# Tuning a minibinder against the UPF0102 protein GX138_04760

The target is the UPF0102 protein GX138_04760 from a Bacillota bacterium, or possibly one domain of it.

Target sequence: MKDRKSLGRYGENEAINYLENNDYIIRERNFLTPMGEIDIIAEKNNEIVFVEVKARSSFAYGEAYLSVGAKKKQKYRLMALFYIQNKFYQEPAYRFDIISILLDKRKERVVSLDHYKNAYV

Starting binder, 71 residues: DDDDEEEREEERKRRRIRFLRRTIRILGSAIAELGKSDPKQARILAKMKERVEDELPRVLEELAEIEEREQ

The site centred on a target helix bearing Leu78, Leu81, Phe82, Ile84 and Gln85. It extended into the following loop, Phe88 to Glu91, and a separate loop carrying Pro34 and Met35. The binder met this surface with two helices.

All structures and outcomes here were computed, and none was measured. Each design was built on the current lead, the best sequence up to that point, and compared with it. Replacements always refer to the binder.

## 1. Arg15Ser + Arg16Lys + Phe19Leu + Arg22Lys

These first-helix replacements decreased the binder's predicted affinity. Phe19 had rested against the target's Ile84, Gln85, Gln90 and Glu91, whereas leucine reached only Ile84. Ser15 lost arginine's hydrogen bond to target Gln90, although Lys16 still bonded to the target backbone and Lys22 kept the salt bridge to Glu91. Thinner contact at positions 15 and 19 may explain the loss. The starting design remained the lead.

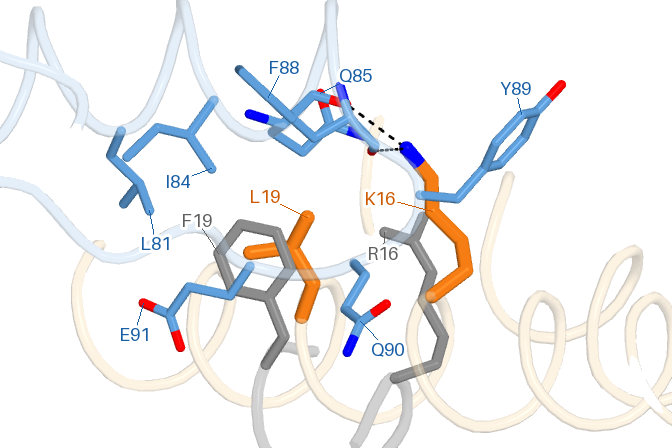
Phe19Leu and Arg16Lys near target Ile84, Gln85 and Phe88 to Glu91, with old side chains gray, new ones orange and target residues blue. In every panel, a dashed line is a polar contact in that particular model; some don't hold up in repeat predictions, and the text doesn't count them.

## 2. Arg12Trp + Thr23Asp + Gln41Phe + Val59Leu

Predicted binding by this variant trailed that of the current lead. Trp12 settled against target Tyr89 and Gln90, but Phe41 could not reproduce glutamine's hydrogen bond to the backbone of target Pro34. Asp23 still bonded to target Gln85, while placing a charge beside the hydrophobic Leu81, which may have been costly. Leu59 stayed peripheral. None of these was kept.

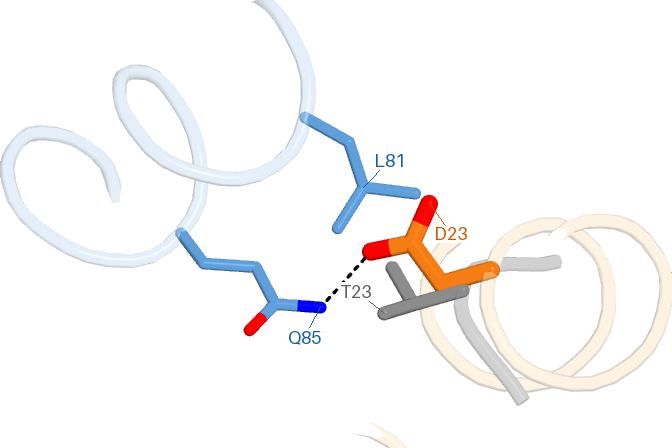
Thr23Asp beside target Leu81 and Gln85.

## 3. Arg12Thr + Arg15Val + Phe19Met + Ile26Val

This combination was predicted to weaken the interaction greatly, and it was discarded. The binder could no longer be placed reliably, so new contacts could not be read. The replacements removed Arg15's hydrogen bond to target Gln90, took away the ring at position 19 and shortened the side chain facing target Leu81. Their individual shares were unresolved.

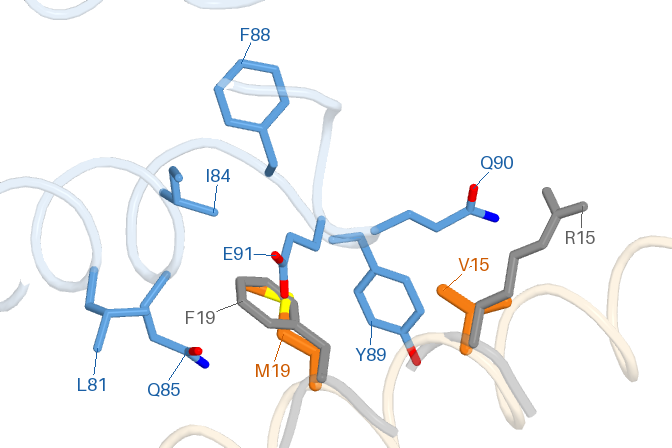
Phe19Met and Arg15Val with target Ile84, Gln85, Gln90 and Glu91.

## 4. Arg12Leu + Phe19Leu + Gln41Glu + Met48Ala

Together, these replacements sharply decreased predicted affinity and were dropped. No trustworthy complex emerged. In the lead, Met48 on the second helix covered the target's Leu81, Phe82 and Gln85, a span alanine is too short to fill. With Phe19 also replaced, both helices may have lost hydrophobic support.

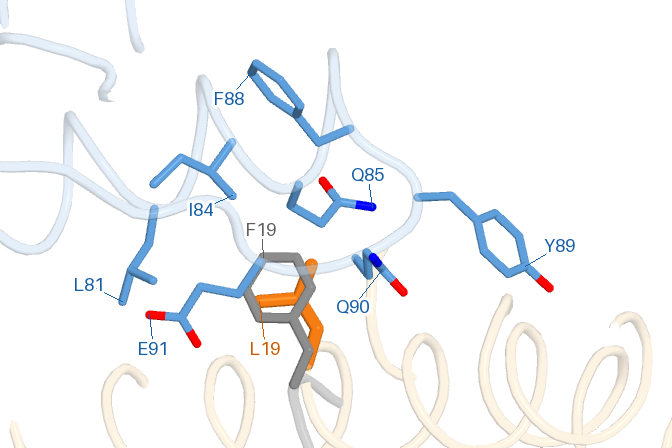
Phe19Leu near target Leu81, Ile84, Gln85 and Glu91.

## 5. Arg12Trp

Modelled binding by the Arg12Trp variant resembled that of the current lead, which stayed in place. Arginine had only grazed the target's Tyr89 and Gln90, while tryptophan lay against Tyr89. An added aromatic contact at this edge of the site evidently brought little.

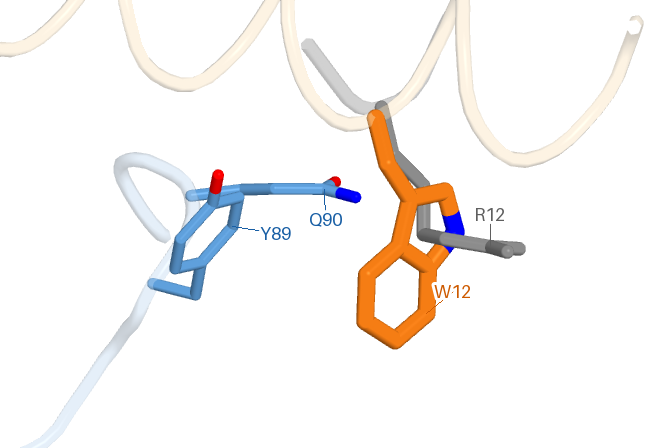
Arg12Trp next to target Tyr89 and Gln90.

## 6. Phe19Leu

On its own, Phe19Leu greatly weakened the predicted interaction and was rejected. The binder's position became uncertain. Phenylalanine's broad ring had bridged target Ile84 and Gln85 on the helix with Gln90 and Glu91 in the loop, so hydrophobicity alone was apparently insufficient. This replacement could account for design 4, although the contacts do not explain why design 1, which also carried it, suffered less.

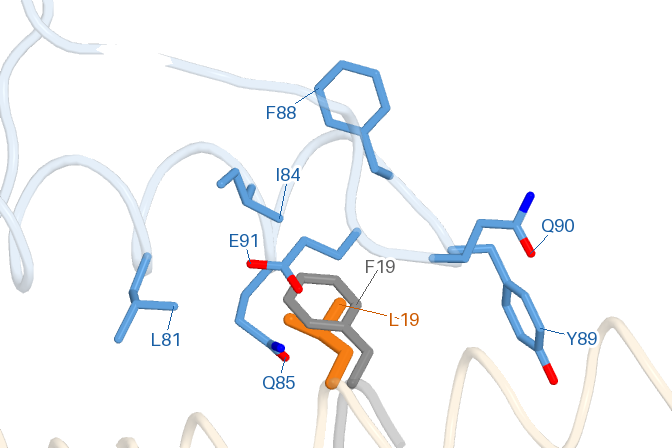
Phe19Leu among target Ile84, Gln85, Gln90 and Glu91.

## 7. Arg15Leu + Arg22Pro + Ala30Tyr + Met48Leu

These replacements caused a large drop in predicted affinity and were not retained. With no dependable complex to inspect, several causes were plausible. Proline disrupts helices, and here it also removed the salt bridge to target Glu91. Tyrosine added bulk where the small Ala30 had met target Leu78, and the leucines altered contacts with target Gln90 and Phe82.

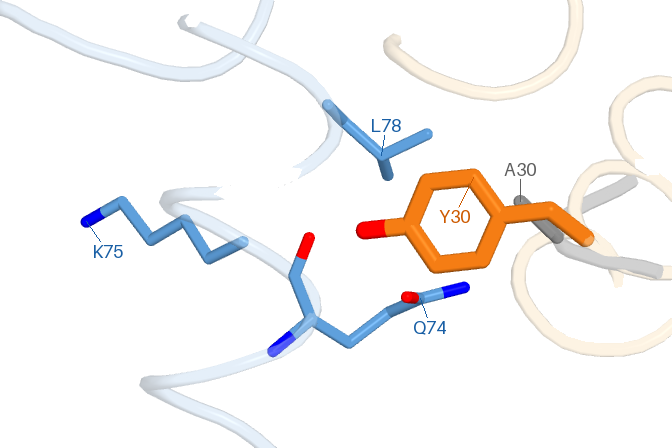
Ala30Tyr laid onto the earlier design's pose, near target Gln74, Lys75 and Leu78.

## 8. Arg22Lys

Predicted binding by the Arg22Lys variant surpassed that of the current lead. Lysine preserved the salt bridge to target Glu91 and also nestled against that residue. Its slimmer, flexible chain probably allowed a closer fit while keeping the complementary charge. This design became the lead, showing that a helpful replacement can be hidden in a losing set such as design 1.

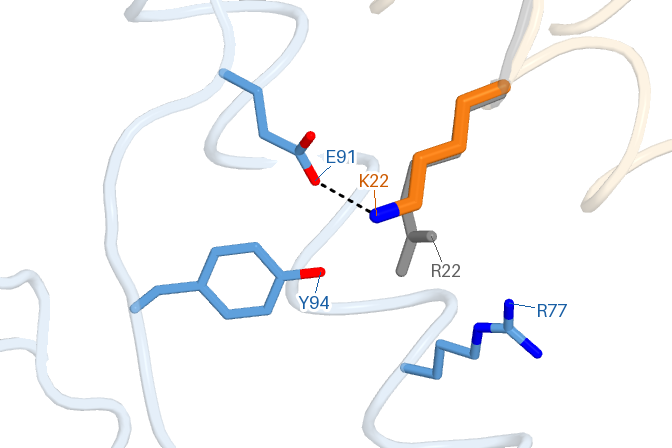
Arg22Lys with target Arg77, Glu91 and Tyr94.

## 9. Met48Phe

Met48Phe strengthened the predicted interaction. In the lead, methionine touched target Leu81 and Phe82, and phenylalanine extended this to Met35 and Gln85. A rigid ring probably filled the largely hydrophobic space between the target's helix and loop more completely. Elsewhere, binder Ile44 reached target Met35, while binder Arg16 and Arg51 gained hydrogen bonds to target Gln85 and Asn86, respectively. Phe48 joined Lys22 in the lead.

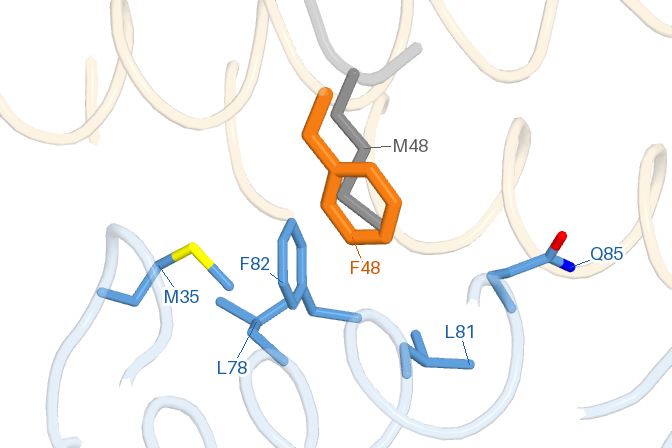
Met48Phe among target Met35, Leu81, Phe82 and Gln85.

## 10. Arg12Lys + Ile26Val + Arg51Gln + Glu55Arg

These replacements did not appreciably alter predicted affinity, so the lead was unchanged. Gln51 gave up the hydrogen bond to target Asn86, but Arg55 formed bonds to Gln85 and Asn86, perhaps compensating. Val26 still touched target Leu81, while Lys12 drew back from Tyr89. Binder Arg16 also lost bonds to target Gln85 and Phe88, suggesting that this polar network could be rearranged at little net cost.

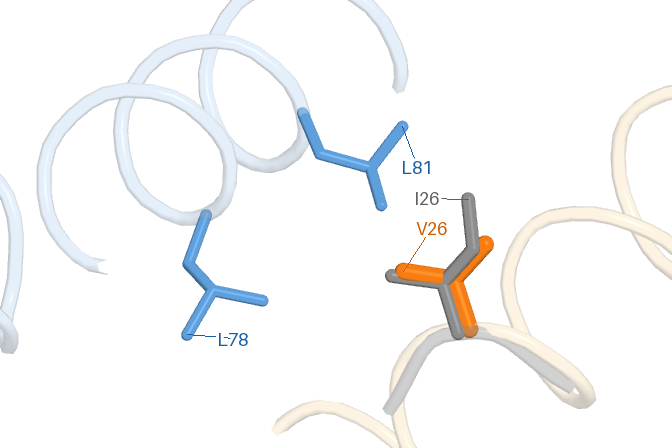
Ile26Val near target Leu78 and Leu81.

## 11. Lys13Glu + Leu20Val + Leu27Pro + Phe48Leu

Modelled binding by this variant fell far behind that of the current lead, and it was set aside. No reliable binding arrangement was found. Binder positions 13, 20 and 27 had made only light contact, but proline could have distorted the first helix regardless. Leu48 also gave up the ring that spanned target Met35 and Phe82.

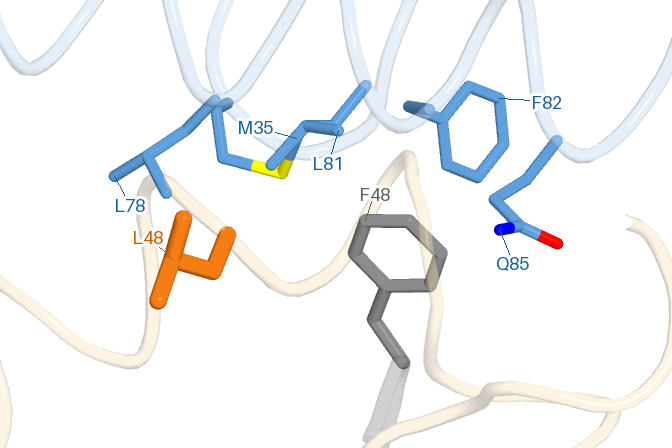
Phe48Leu laid onto the earlier design's pose, with target Met35, Leu81, Phe82 and Gln85.

## 12. Glu55Asp

Glu55Asp left the predicted strength of the interaction about the same and was not adopted here. Neither acidic side chain contacted the target consistently. The hydrogen bonds from binder Arg16 to target Gln85 and from binder Arg51 to target Asn86 disappeared, which suggests that they contributed little.

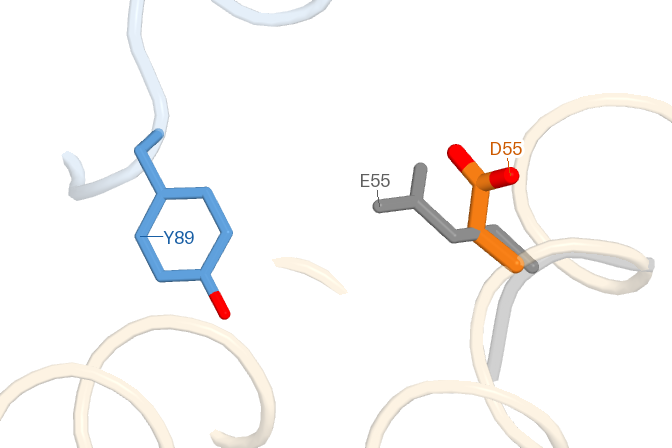
Glu55Asp with target Tyr89.

## 13. Phe19Ser + Leu20Asn + Gln41Met + Ile44Thr

This set decreased predicted affinity and was not carried forward. Ser19 merely brushed target Gln85, abandoning the ring's broad contact. Asn20 gained a hydrogen bond to that glutamine, Met41 met target Met35, and Thr44 kept contact with target Pro34 and Met35. Losing Phe19 was the likeliest cause, though the other replacements may have cushioned it.

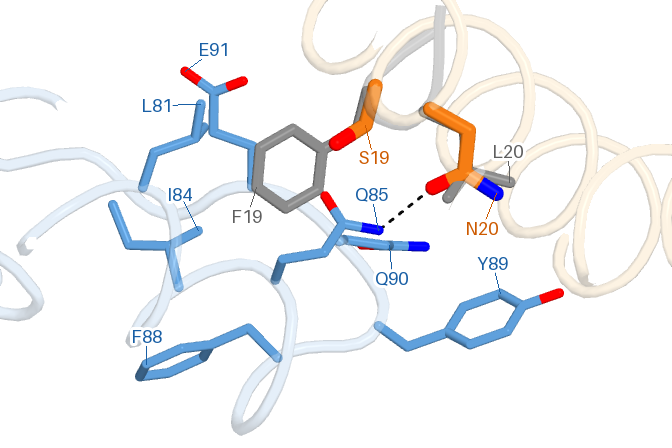
Phe19Ser and Leu20Asn near target Ile84, Gln85, Gln90 and Glu91.

## 14. Arg16Thr + Gln41Ile + Ile44Val + Arg51Gln

Predicted binding by this variant was weaker than that of the current lead, which was retained. Thr16 kept a hydrogen bond to the backbone of target Tyr89 but lost arginine's reach to Gln85 and Phe88 and its packing against Tyr89. Val44 let go of target Met35, and Gln51 of target Asn86. Ile41's new contacts with target Met35 and Lys75 apparently could not offset these shorter side chains.

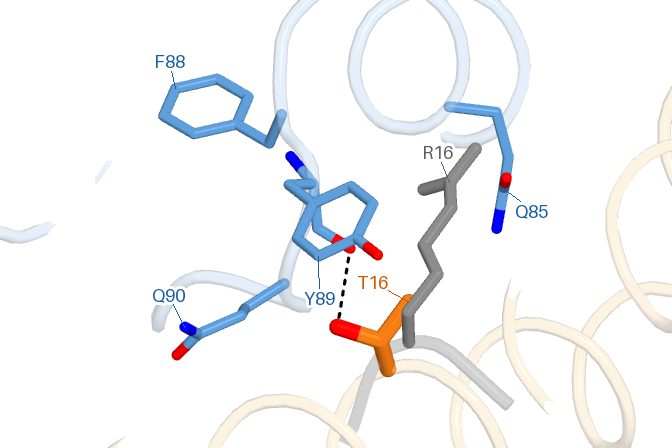
Arg16Thr beside target Gln85, Phe88, Tyr89 and Gln90.

## 15. Lys13Leu

Lys13Leu had essentially no effect on the predicted interaction and was not kept. Both side chains only skimmed target Tyr89. Exchanging a charge for a hydrophobic group probably mattered little because this position lay at the fringe of the interface.

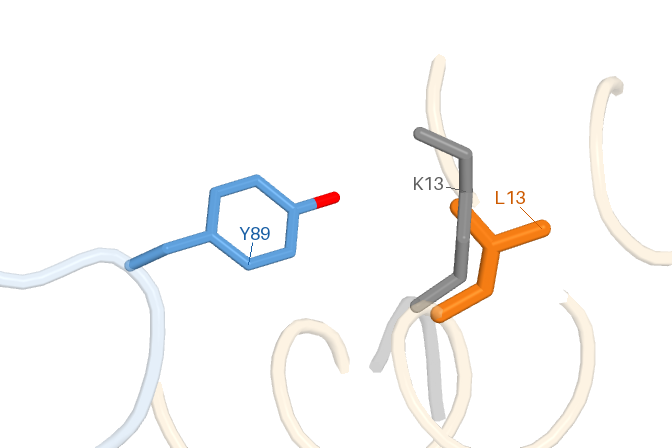
Lys13Leu near target Tyr89.

## 16. Arg16Tyr + Phe19Met + Ile26Leu + Phe48Gln

These replacements steeply lowered predicted affinity and were abandoned. The binder's placement was again unresolved. Both interface phenylalanines were gone, with polar glutamine substituted at the position facing target Leu81 and Phe82. That offered a plausible explanation, although Tyr16 and Leu26 could also have contributed.

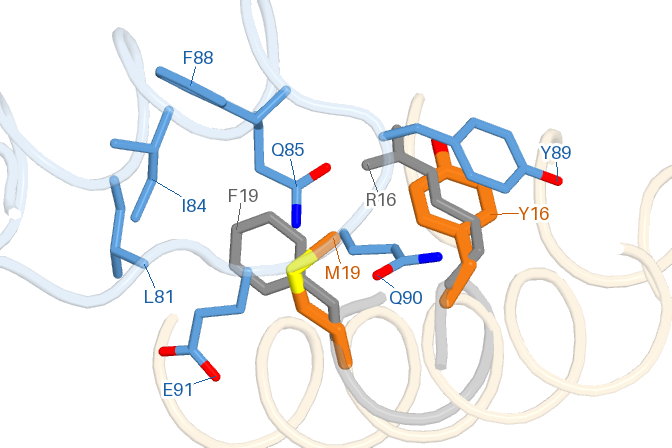
Phe19Met and Arg16Tyr laid onto the earlier design's pose, near target Ile84, Gln85 and Phe88 to Glu91.

## 17. Leu20Asn + Leu34Tyr + Gln41Met + Glu55Asp

Modelled binding by this variant exceeded that of the current lead, and all four replacements were carried forward. Met41 rested against target Met35, which glutamine had only grazed in the lead. Binder Tyr34 lightly touched the target's Lys71, Gln74, Lys75 and Leu78, where leucine had made no consistent contact. Asn20 stayed marginal, and Asp55 stayed clear of the target.

Added hydrophobic contact at positions 41 and 34 may explain the gain, but neither replacement was tested alone. Asn20 and Met41 had also appeared in the weaker design 13, which lacked Phe19.

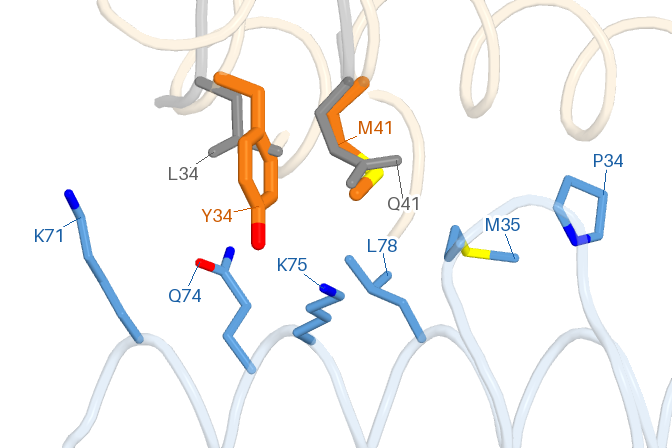
Gln41Met and Leu34Tyr with target Pro34, Met35, Lys71, Gln74, Lys75 and Leu78.

## 18. Arg15Tyr

Arg15Tyr left predicted binding roughly where it was and did not enter the lead. Tyrosine lost the hydrogen bond to target Gln90 but still lay against that residue. A large side chain covering Gln90 thus seemed sufficient, even without the bond or a positive charge.

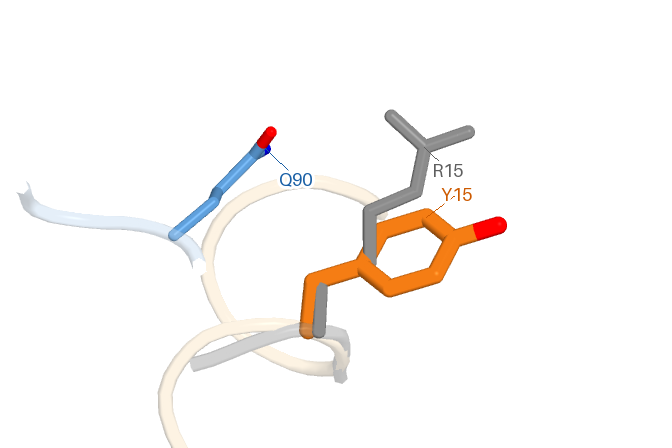
Arg15Tyr beside target Gln90.

## What this target wants from a binder

Design 17 was the best overall, with a confidently modelled interface and far stronger predicted binding than the start. It carried Leu20Asn + Arg22Lys + Leu34Tyr + Gln41Met + Met48Phe + Glu55Asp.

Final binder: DDDDEEEREEERKRRRIRFNRKTIRILGSAIAEYGKSDPKMARILAKFKERVEDDLPRVLEELAEIEEREQ

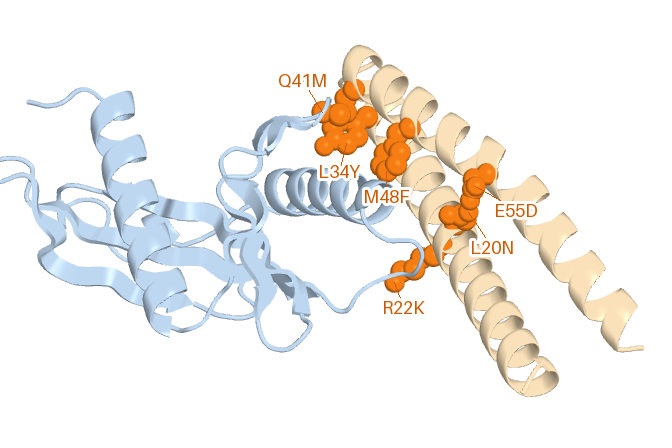
The whole final complex, with the target pale blue, the binder pale orange and side chains that differ from the start as orange spheres.

The predictions favor an aromatic anchor on each binder helix: Phe19 across the target's Ile84, Gln85, Gln90 and Glu91, and Phe48 against its Leu81, Phe82 and Gln85. They also favor lysine over arginine at binder position 22, paired with target Glu91. Single replacements supported each of these preferences.

Around that core, the best model used binder Thr23 to hydrogen-bond to target Gln85, and binder Ile26, Leu27, Ala30 and Leu45 to cover target Leu78 and Leu81. Binder Met41 and Ile44 met the target's Met35 and Pro34. Arg16's long reach to target Tyr89 and the ring of binder Tyr34 may help, though the evidence came only from combined replacements. Binder positions 12, 13, 15 and 55 tolerated the single changes tried, and extra hydrophobicity at the first three brought no clear gain.

Above all, the predictions argue against giving up the ring at position 19, since every design that did so fared worse. Less directly, they discourage smaller or polar side chains at position 48, a negative charge at position 23, and proline within the first helix.